Engineer: The starting design is an 84-residue minibinder: QLEQLERQFQELARQHYALMPEYQELKRQNAELKAAGGPGQFAEEIAELERQMAEIKAELVQMGQQMEELDAQIDEQERQLAQQ
Its target is an orphan protein, or possibly one domain of it: MKSPIKRILTLALVSFLTACSTQITLDDVLPQQKLDRTVYLRGDFTLWDAEPQYQFTQVARSLYQAEVKFSMPGKVYEFKIADADFSEGYNCGYSDTQPAGQSLTLGQAVTADCNTIYNYFSYTPAIKGTYIVSIDYSNYDKPQVTITKK

Predicted structure:
Amino acid sequence: MKSPIKRILTLALVSFLTACSTQITLDDVLPQQKLDRTVYLRGDFTLWDAEPQYQFTQVARSLYQAEVKFSMPGKVYEFKIADADFSEGYNCGYSDTQPAGQSLTLGQAVTADCNTIYNYFSYTPAIKGTYIVSIDYSNYDKPQVTITKK
Amino acid sequence: QLEQLERQFQELARQHYALMPEYQELKRQNAELKAAGGPGQFAEEIAELERQMAEIKAELVQMGQQMEELDAQIDEQERQLAQQ
Repeated sequence: MKSPIKRILTLALVSFLTACSTQITLDDVLPQQKLDRTVYLRGDFTLWDAEPQYQFTQVARSLYQAEVKFSMPGKVYEFKIADADFSEGYNCGYSDTQPAGQSLTLGQAVTADCNTIYNYFSYTPAIKGTYIVSIDYSNYDKPQVTITKK
Repeated sequence: QLEQLERQFQELARQHYALMPEYQELKRQNAELKAAGGPGQFAEEIAELERQMAEIKAELVQMGQQMEELDAQIDEQERQLAQQ
């Protein structure tokens, strides 16, 4: 074996080990979570209809948001995240494995079931104002739903 | 003036959301009859349910629009008071 090749391989190994310390995050290798249809916040405040003003918009790689004004503090608002037809995969409510997730708490994420006909979320605002409902698809099998105040 | 607007909003909201379960029940019954695949005997029942649903939906939509108008007037009054 020629001595120069072994020295080059040793330097390449050091360089390769240095390059291997570069972290590859899960987000770097996952495809963009893009919905293939319009999804809406649908609830008692829309007569459960799909309304253009309640469309979810993509605000980050896997994150979608819709805004809603809740004008009655203390009212229990009920809603789902769904497409126009309540299609399988696009009919989201609380998961039966996390039933406490039906009642959303401000800033606290819960796992959604996007194949539920009957399960819905609820939220009781303490104050009147505009709220943001977010759904995060970074894990396809366990979408995370959060409500925050704007 | 603000107190009167708030009372009007709250009463209208109470009526609107009290009527909502009736609409949803008719909608559920209509879907159930359609899924049963009923022949002509269900056609008349479906038509009557759809007529009732349309009447209640029209009332709910009108109340919702009035609530939005009242809420906007309340917001304006609150904004004016905050500037004093």
How does the binder sit?

Analyst: It lies mainly against target loops. On binder helix 1, F9, A13 and Y17 gather around the target's M72, while M20 meets its D44 and L47. On helix 2, K57 and L60 also rest against L47, and D71 and D75 form salt bridges with the target's K69 and K128. All the structures and binding changes here are computed predictions, not measurements.

Engineer: What does A13G do?

Analyst: Predicted affinity decreases. The binder's alanine rests against the target's M72, and the mutant cannot be placed reliably. Glycine removes that methyl group and makes a helix more flexible, either of which may matter in this background.

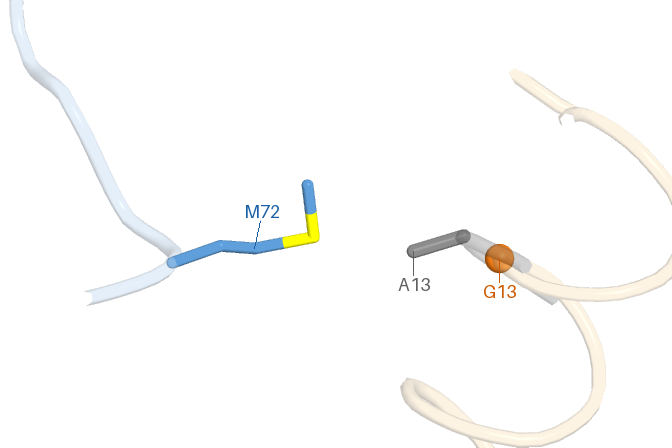
A13G beside target M72, with the old side chain in gray, the new residue in orange and the target in blue. The close-ups each come from a single predicted structure, whose polar contacts are dashed; the description keeps to bonds found in a majority of the models.

Engineer: And D75E, on helix 2?

Analyst: It is expected to hurt. Aspartate pairs with the target's K69 and K128, whereas the mutant has no dependable binding mode. Glutamate keeps the charge, so its extra length is the likely difficulty.

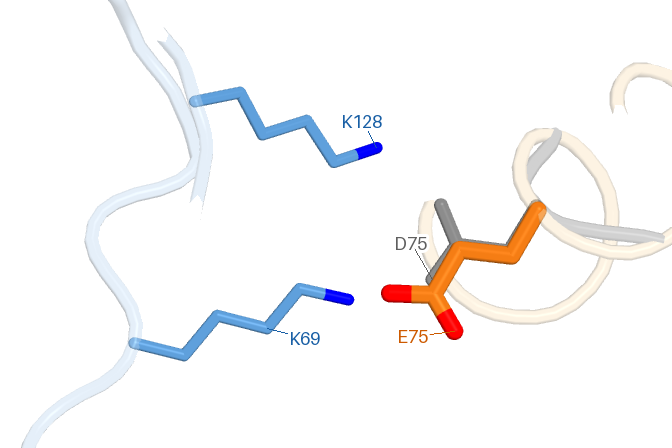
D75E with target K69 and K128.

Engineer: How does Y17W fare?

Analyst: The modelled interface deteriorates. Tyrosine lies among the target's D44, M72 and K75. With tryptophan the binder's placement is uncertain, perhaps because the larger ring system fits poorly between those loops.

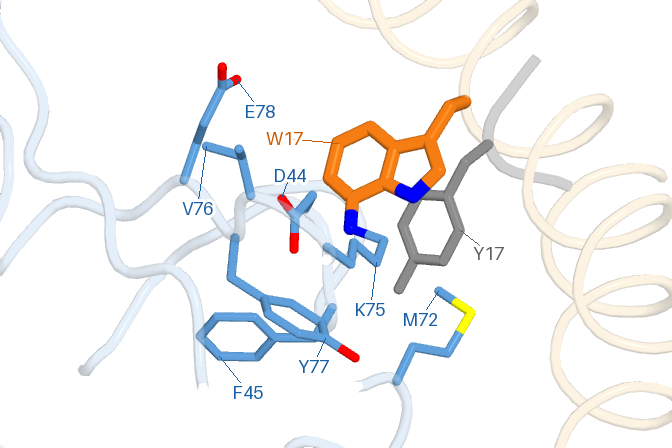
Y17W among target residues including D44, F45, M72 and K75.

Engineer: What about F9N?

Analyst: That edit is predicted to be deleterious. Phenylalanine gives the target's M72 a broad nonpolar partner, which a small, polar asparagine probably cannot replace. No reliable arrangement emerges for the mutant.

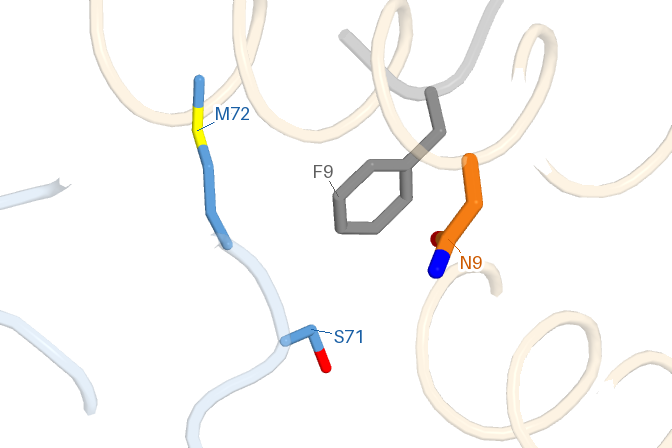
F9N next to target S71 and M72.

Engineer: R14E reverses a charge on helix 1. What follows?

Analyst: It is predicted to be neutral. Neither arginine nor glutamate keeps up a contact with the target, which may be why the charge matters little. The edit is not kept.

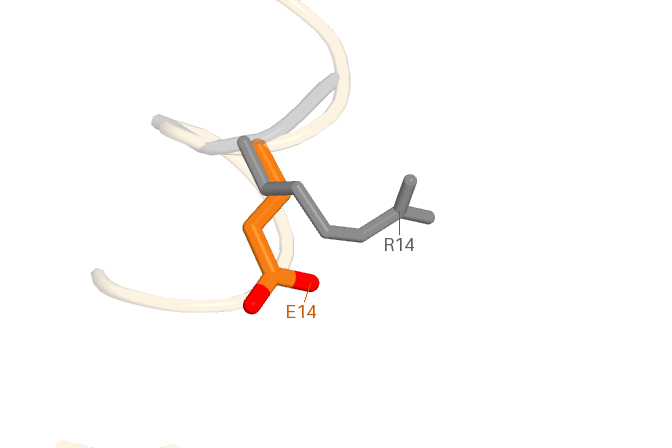
R14E, with no target residue near enough to draw.

Engineer: What happens with V61N?

Analyst: It is expected to reduce affinity. This helix 2 valine only grazes the target's L47, yet the mutant has no well-defined placement. So light a contact hardly explains the result, though asparagine's polarity or its low preference for helices could contribute.

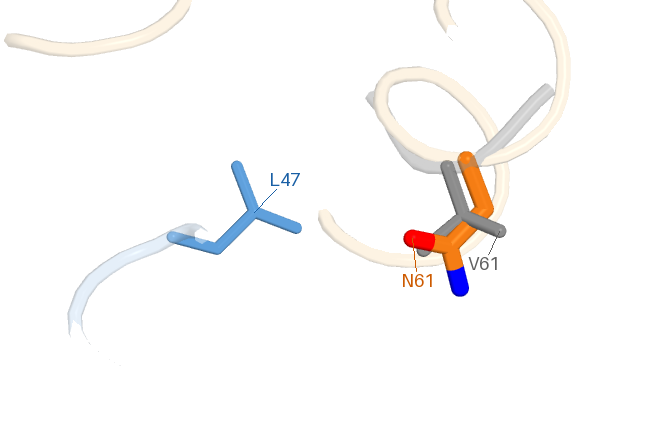
V61N near target L47.

Engineer: And D75Q?

Analyst: Predicted affinity decreases. Glutamine cannot form aspartate's salt bridges to the target's K69 and K128, and the docking becomes uncertain. Taken with D75E, this suggests that the position prefers a side chain both short and acidic. The starting design remains the template.

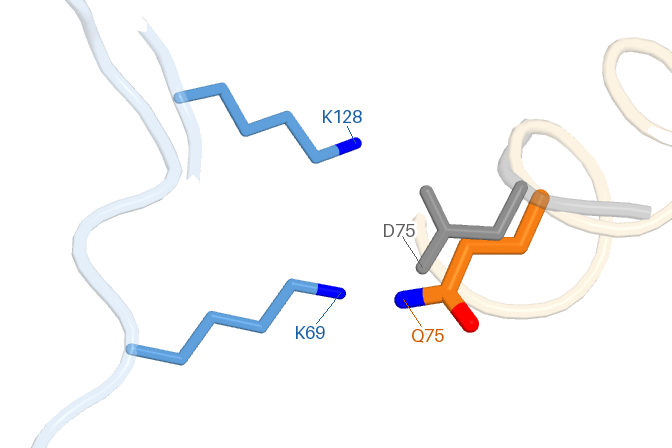
D75Q with target K69 and K128.

Engineer: What does M20V do on helix 1?

Analyst: The modelled interface improves, and this mutant becomes the template. Valine meets the target's D44 and L47, as methionine did. Elsewhere, binder F9 now reaches target S71, binder Y17 reaches target F45, and binder Q24 hydrogen-bonds to the backbone of L47. A compact nonpolar side chain may let the whole helix settle closer.

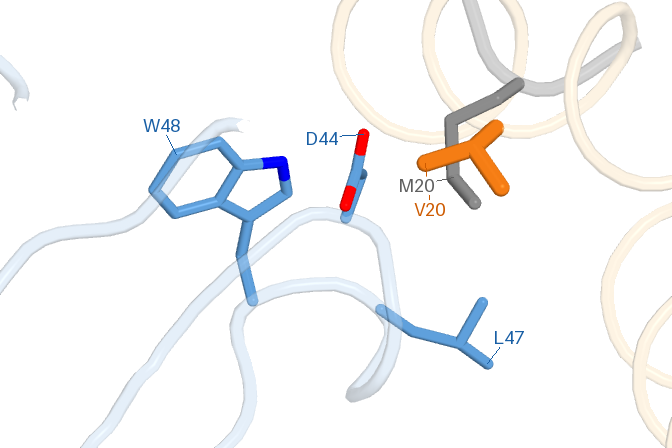
M20V beside target D44, L47 and W48.

Engineer: With V20 in place, what about E68D?

Analyst: Predicted affinity is about the same, so the template stays. Neither acid at this helix 2 position has a lasting target contact, so shortening the side chain presumably changes little.

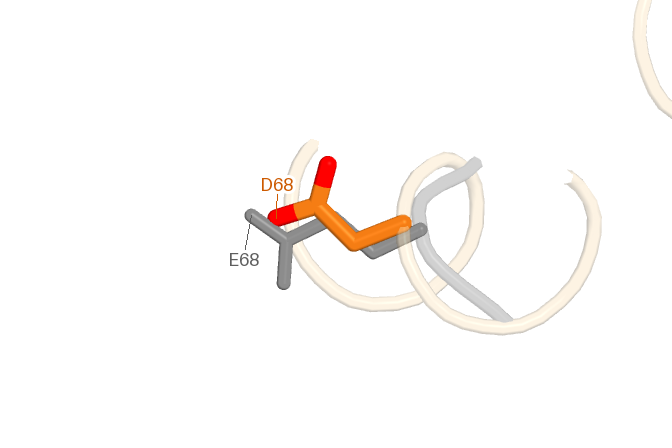
E68D, with no target residue within drawing distance.

Engineer: How does D75Q behave on this template?

Analyst: It is predicted to be strongly deleterious and is not kept. The template's aspartate still pairs with the target's K69 and K128, and the glutamine mutant again lacks a trustworthy placement. The gains along helix 1 apparently cannot make up for losing that charge.

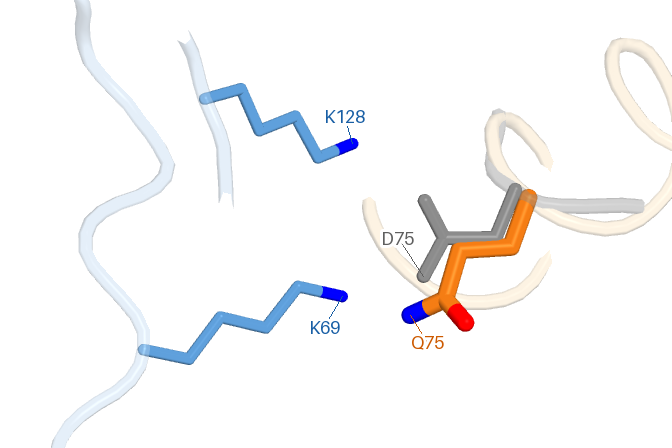
D75Q in the V20 background, with target K69 and K128.

Engineer: And its neighbour, I74V?

Analyst: This edit is expected to enhance affinity, and it joins M20V in the template. Isoleucine and valine both just brush the target's K128, so the contacts do not explain the gain.

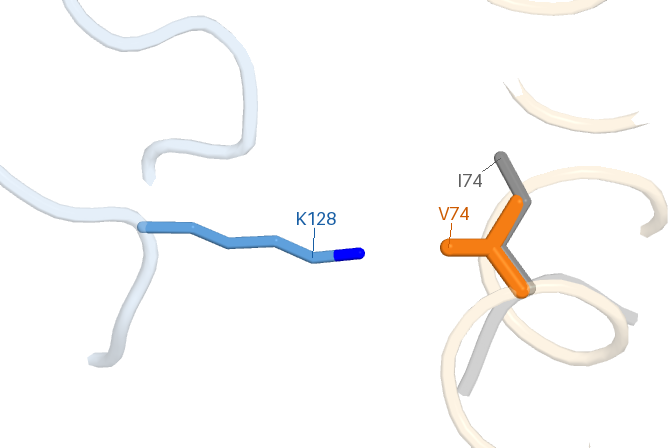
I74V near target K128.

Engineer: What does A13G do alongside V20 and V74?

Analyst: Here predicted affinity increases, and the edit is carried forward. Glycine only skims the target's M72 where alanine sat against it, but binder Q10 now meets M72. Binder Y23, meanwhile, loses a contact with target L47. The same edit was expected to hurt the starting design, so its effect depends on the background. Possibly the helix now sits in a way that makes use of the vacated space.

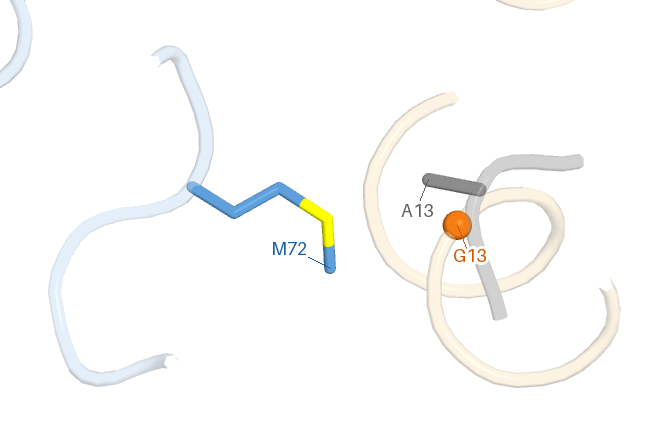
A13G in the V20 and V74 background, beside target M72.

Engineer: What comes of L60H, on helix 2?

Analyst: It is predicted to be beneficial and enters the template. Histidine lies against the target's L47, as leucine did. Binder Y23 regains L47 and also leans on target D49, with a hydrogen bond to it. In exchange, binder Q10 leaves target M72, binder D71 loses its hydrogen bond to target S71, and binder D75 loses its salt bridge to target K69. A flat, polar ring may suit a leucine set in an acidic loop, and the gains there seem to outweigh the losses.

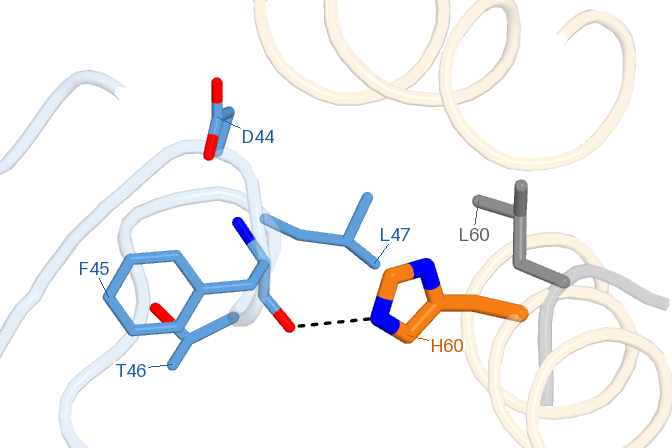
L60H with target D44, F45, T46 and L47.

Engineer: How about K57L?

Analyst: The modelled interface deteriorates, so lysine stays. In the template it runs along the target's L47 and forms salt bridges with D49 and E51. Leucine loses those bridges and makes only glancing contact with L47. Lysine probably fits because it offers both a long hydrocarbon stem and a positive tip.

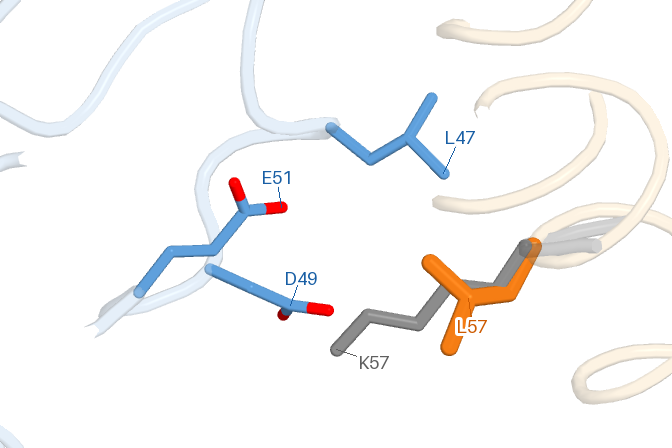
K57L beside target L47, D49 and E51.

Engineer: And I56M, one position earlier?

Analyst: It is predicted to be neutral, and the template is unchanged. Isoleucine has no persistent target contact, and methionine reaches only the edge of the target's L47, apparently too lightly to matter.

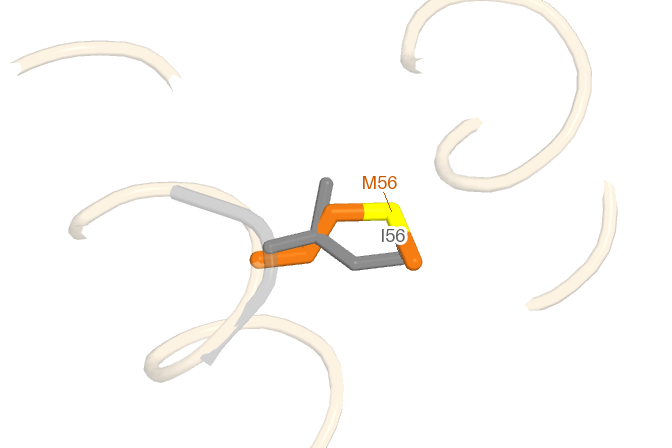
I56M, with no target residue close enough to show.

Engineer: What is the effect of Y17K?

Analyst: Predicted affinity decreases sharply. Tyrosine spans the target's D44, F45, M72 and K75. Lysine keeps only K75, which puts like charges close together. Binder H60 gains a contact with target F45, but that seems small compensation. Together with Y17W, this suggests a site suited to an uncharged ring of tyrosine's size.

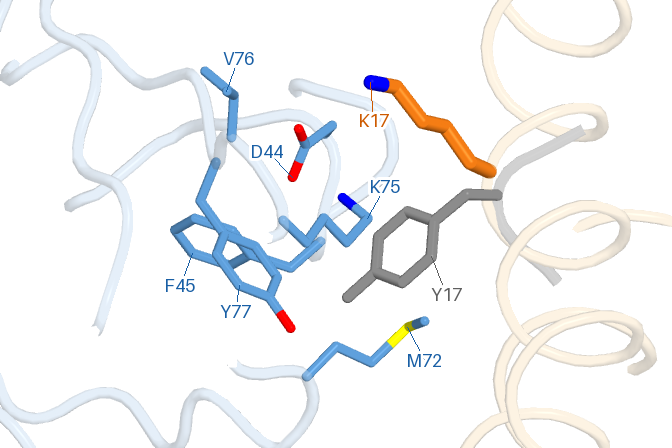
Y17K among target residues including D44, F45, M72 and K75.

Engineer: Which design ranks highest overall?

Analyst: The one carrying A13G, M20V, L60H and I74V. Its predicted binding is far better than the starting design's, and its interface is modelled with confidence. Its sequence is: QLEQLERQFQELGRQHYALVPEYQELKRQNAELKAAGGPGQFAEEIAELERQMAEIKAEHVQMGQQMEELDAQVDEQERQLAQQ

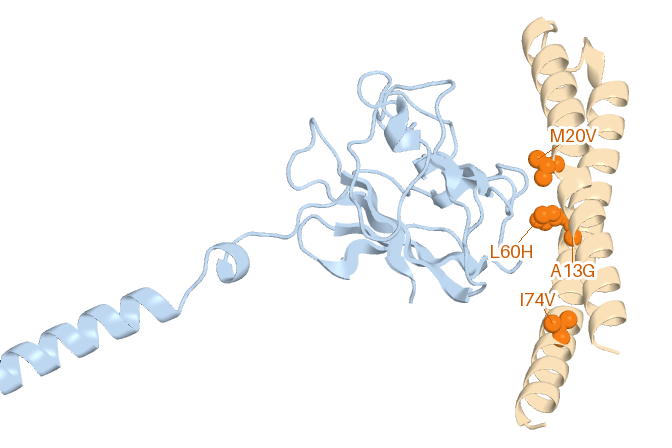
The final complex, with the target in pale blue, the binder in pale orange and the side chains that differ from the start as orange spheres.

Engineer: So what does this target want from a binder?

Analyst: Around the target's M72, the predictions favor aromatic and nonpolar cover from binder F9, Y17 and M67, with Y17 also reaching across to target D44 and F45. Around the target's L47, they favor a compact valine at binder position 20, histidine at 60, and a hydrogen bond from Q24 to the target backbone. The nearby acids take polar or positive partners: binder Y23 and K27 engage target D49, and binder K57 pairs with both D49 and E51. The target's lysines take acids, with binder D71 bridging to K69 and K128, and binder D75 to K128.

The predictions disfavor asparagine at binder positions 9 and 61, tryptophan or lysine at 17, leucine at 57, and lengthening or neutralizing D75. They prefer valine at 74 for no evident reason, and are indifferent to the edits at 14, 56 and 68. Glycine at 13 is favored with V20 and V74 present but disfavored in the starting design, so an edit has to be judged in the template that will carry it.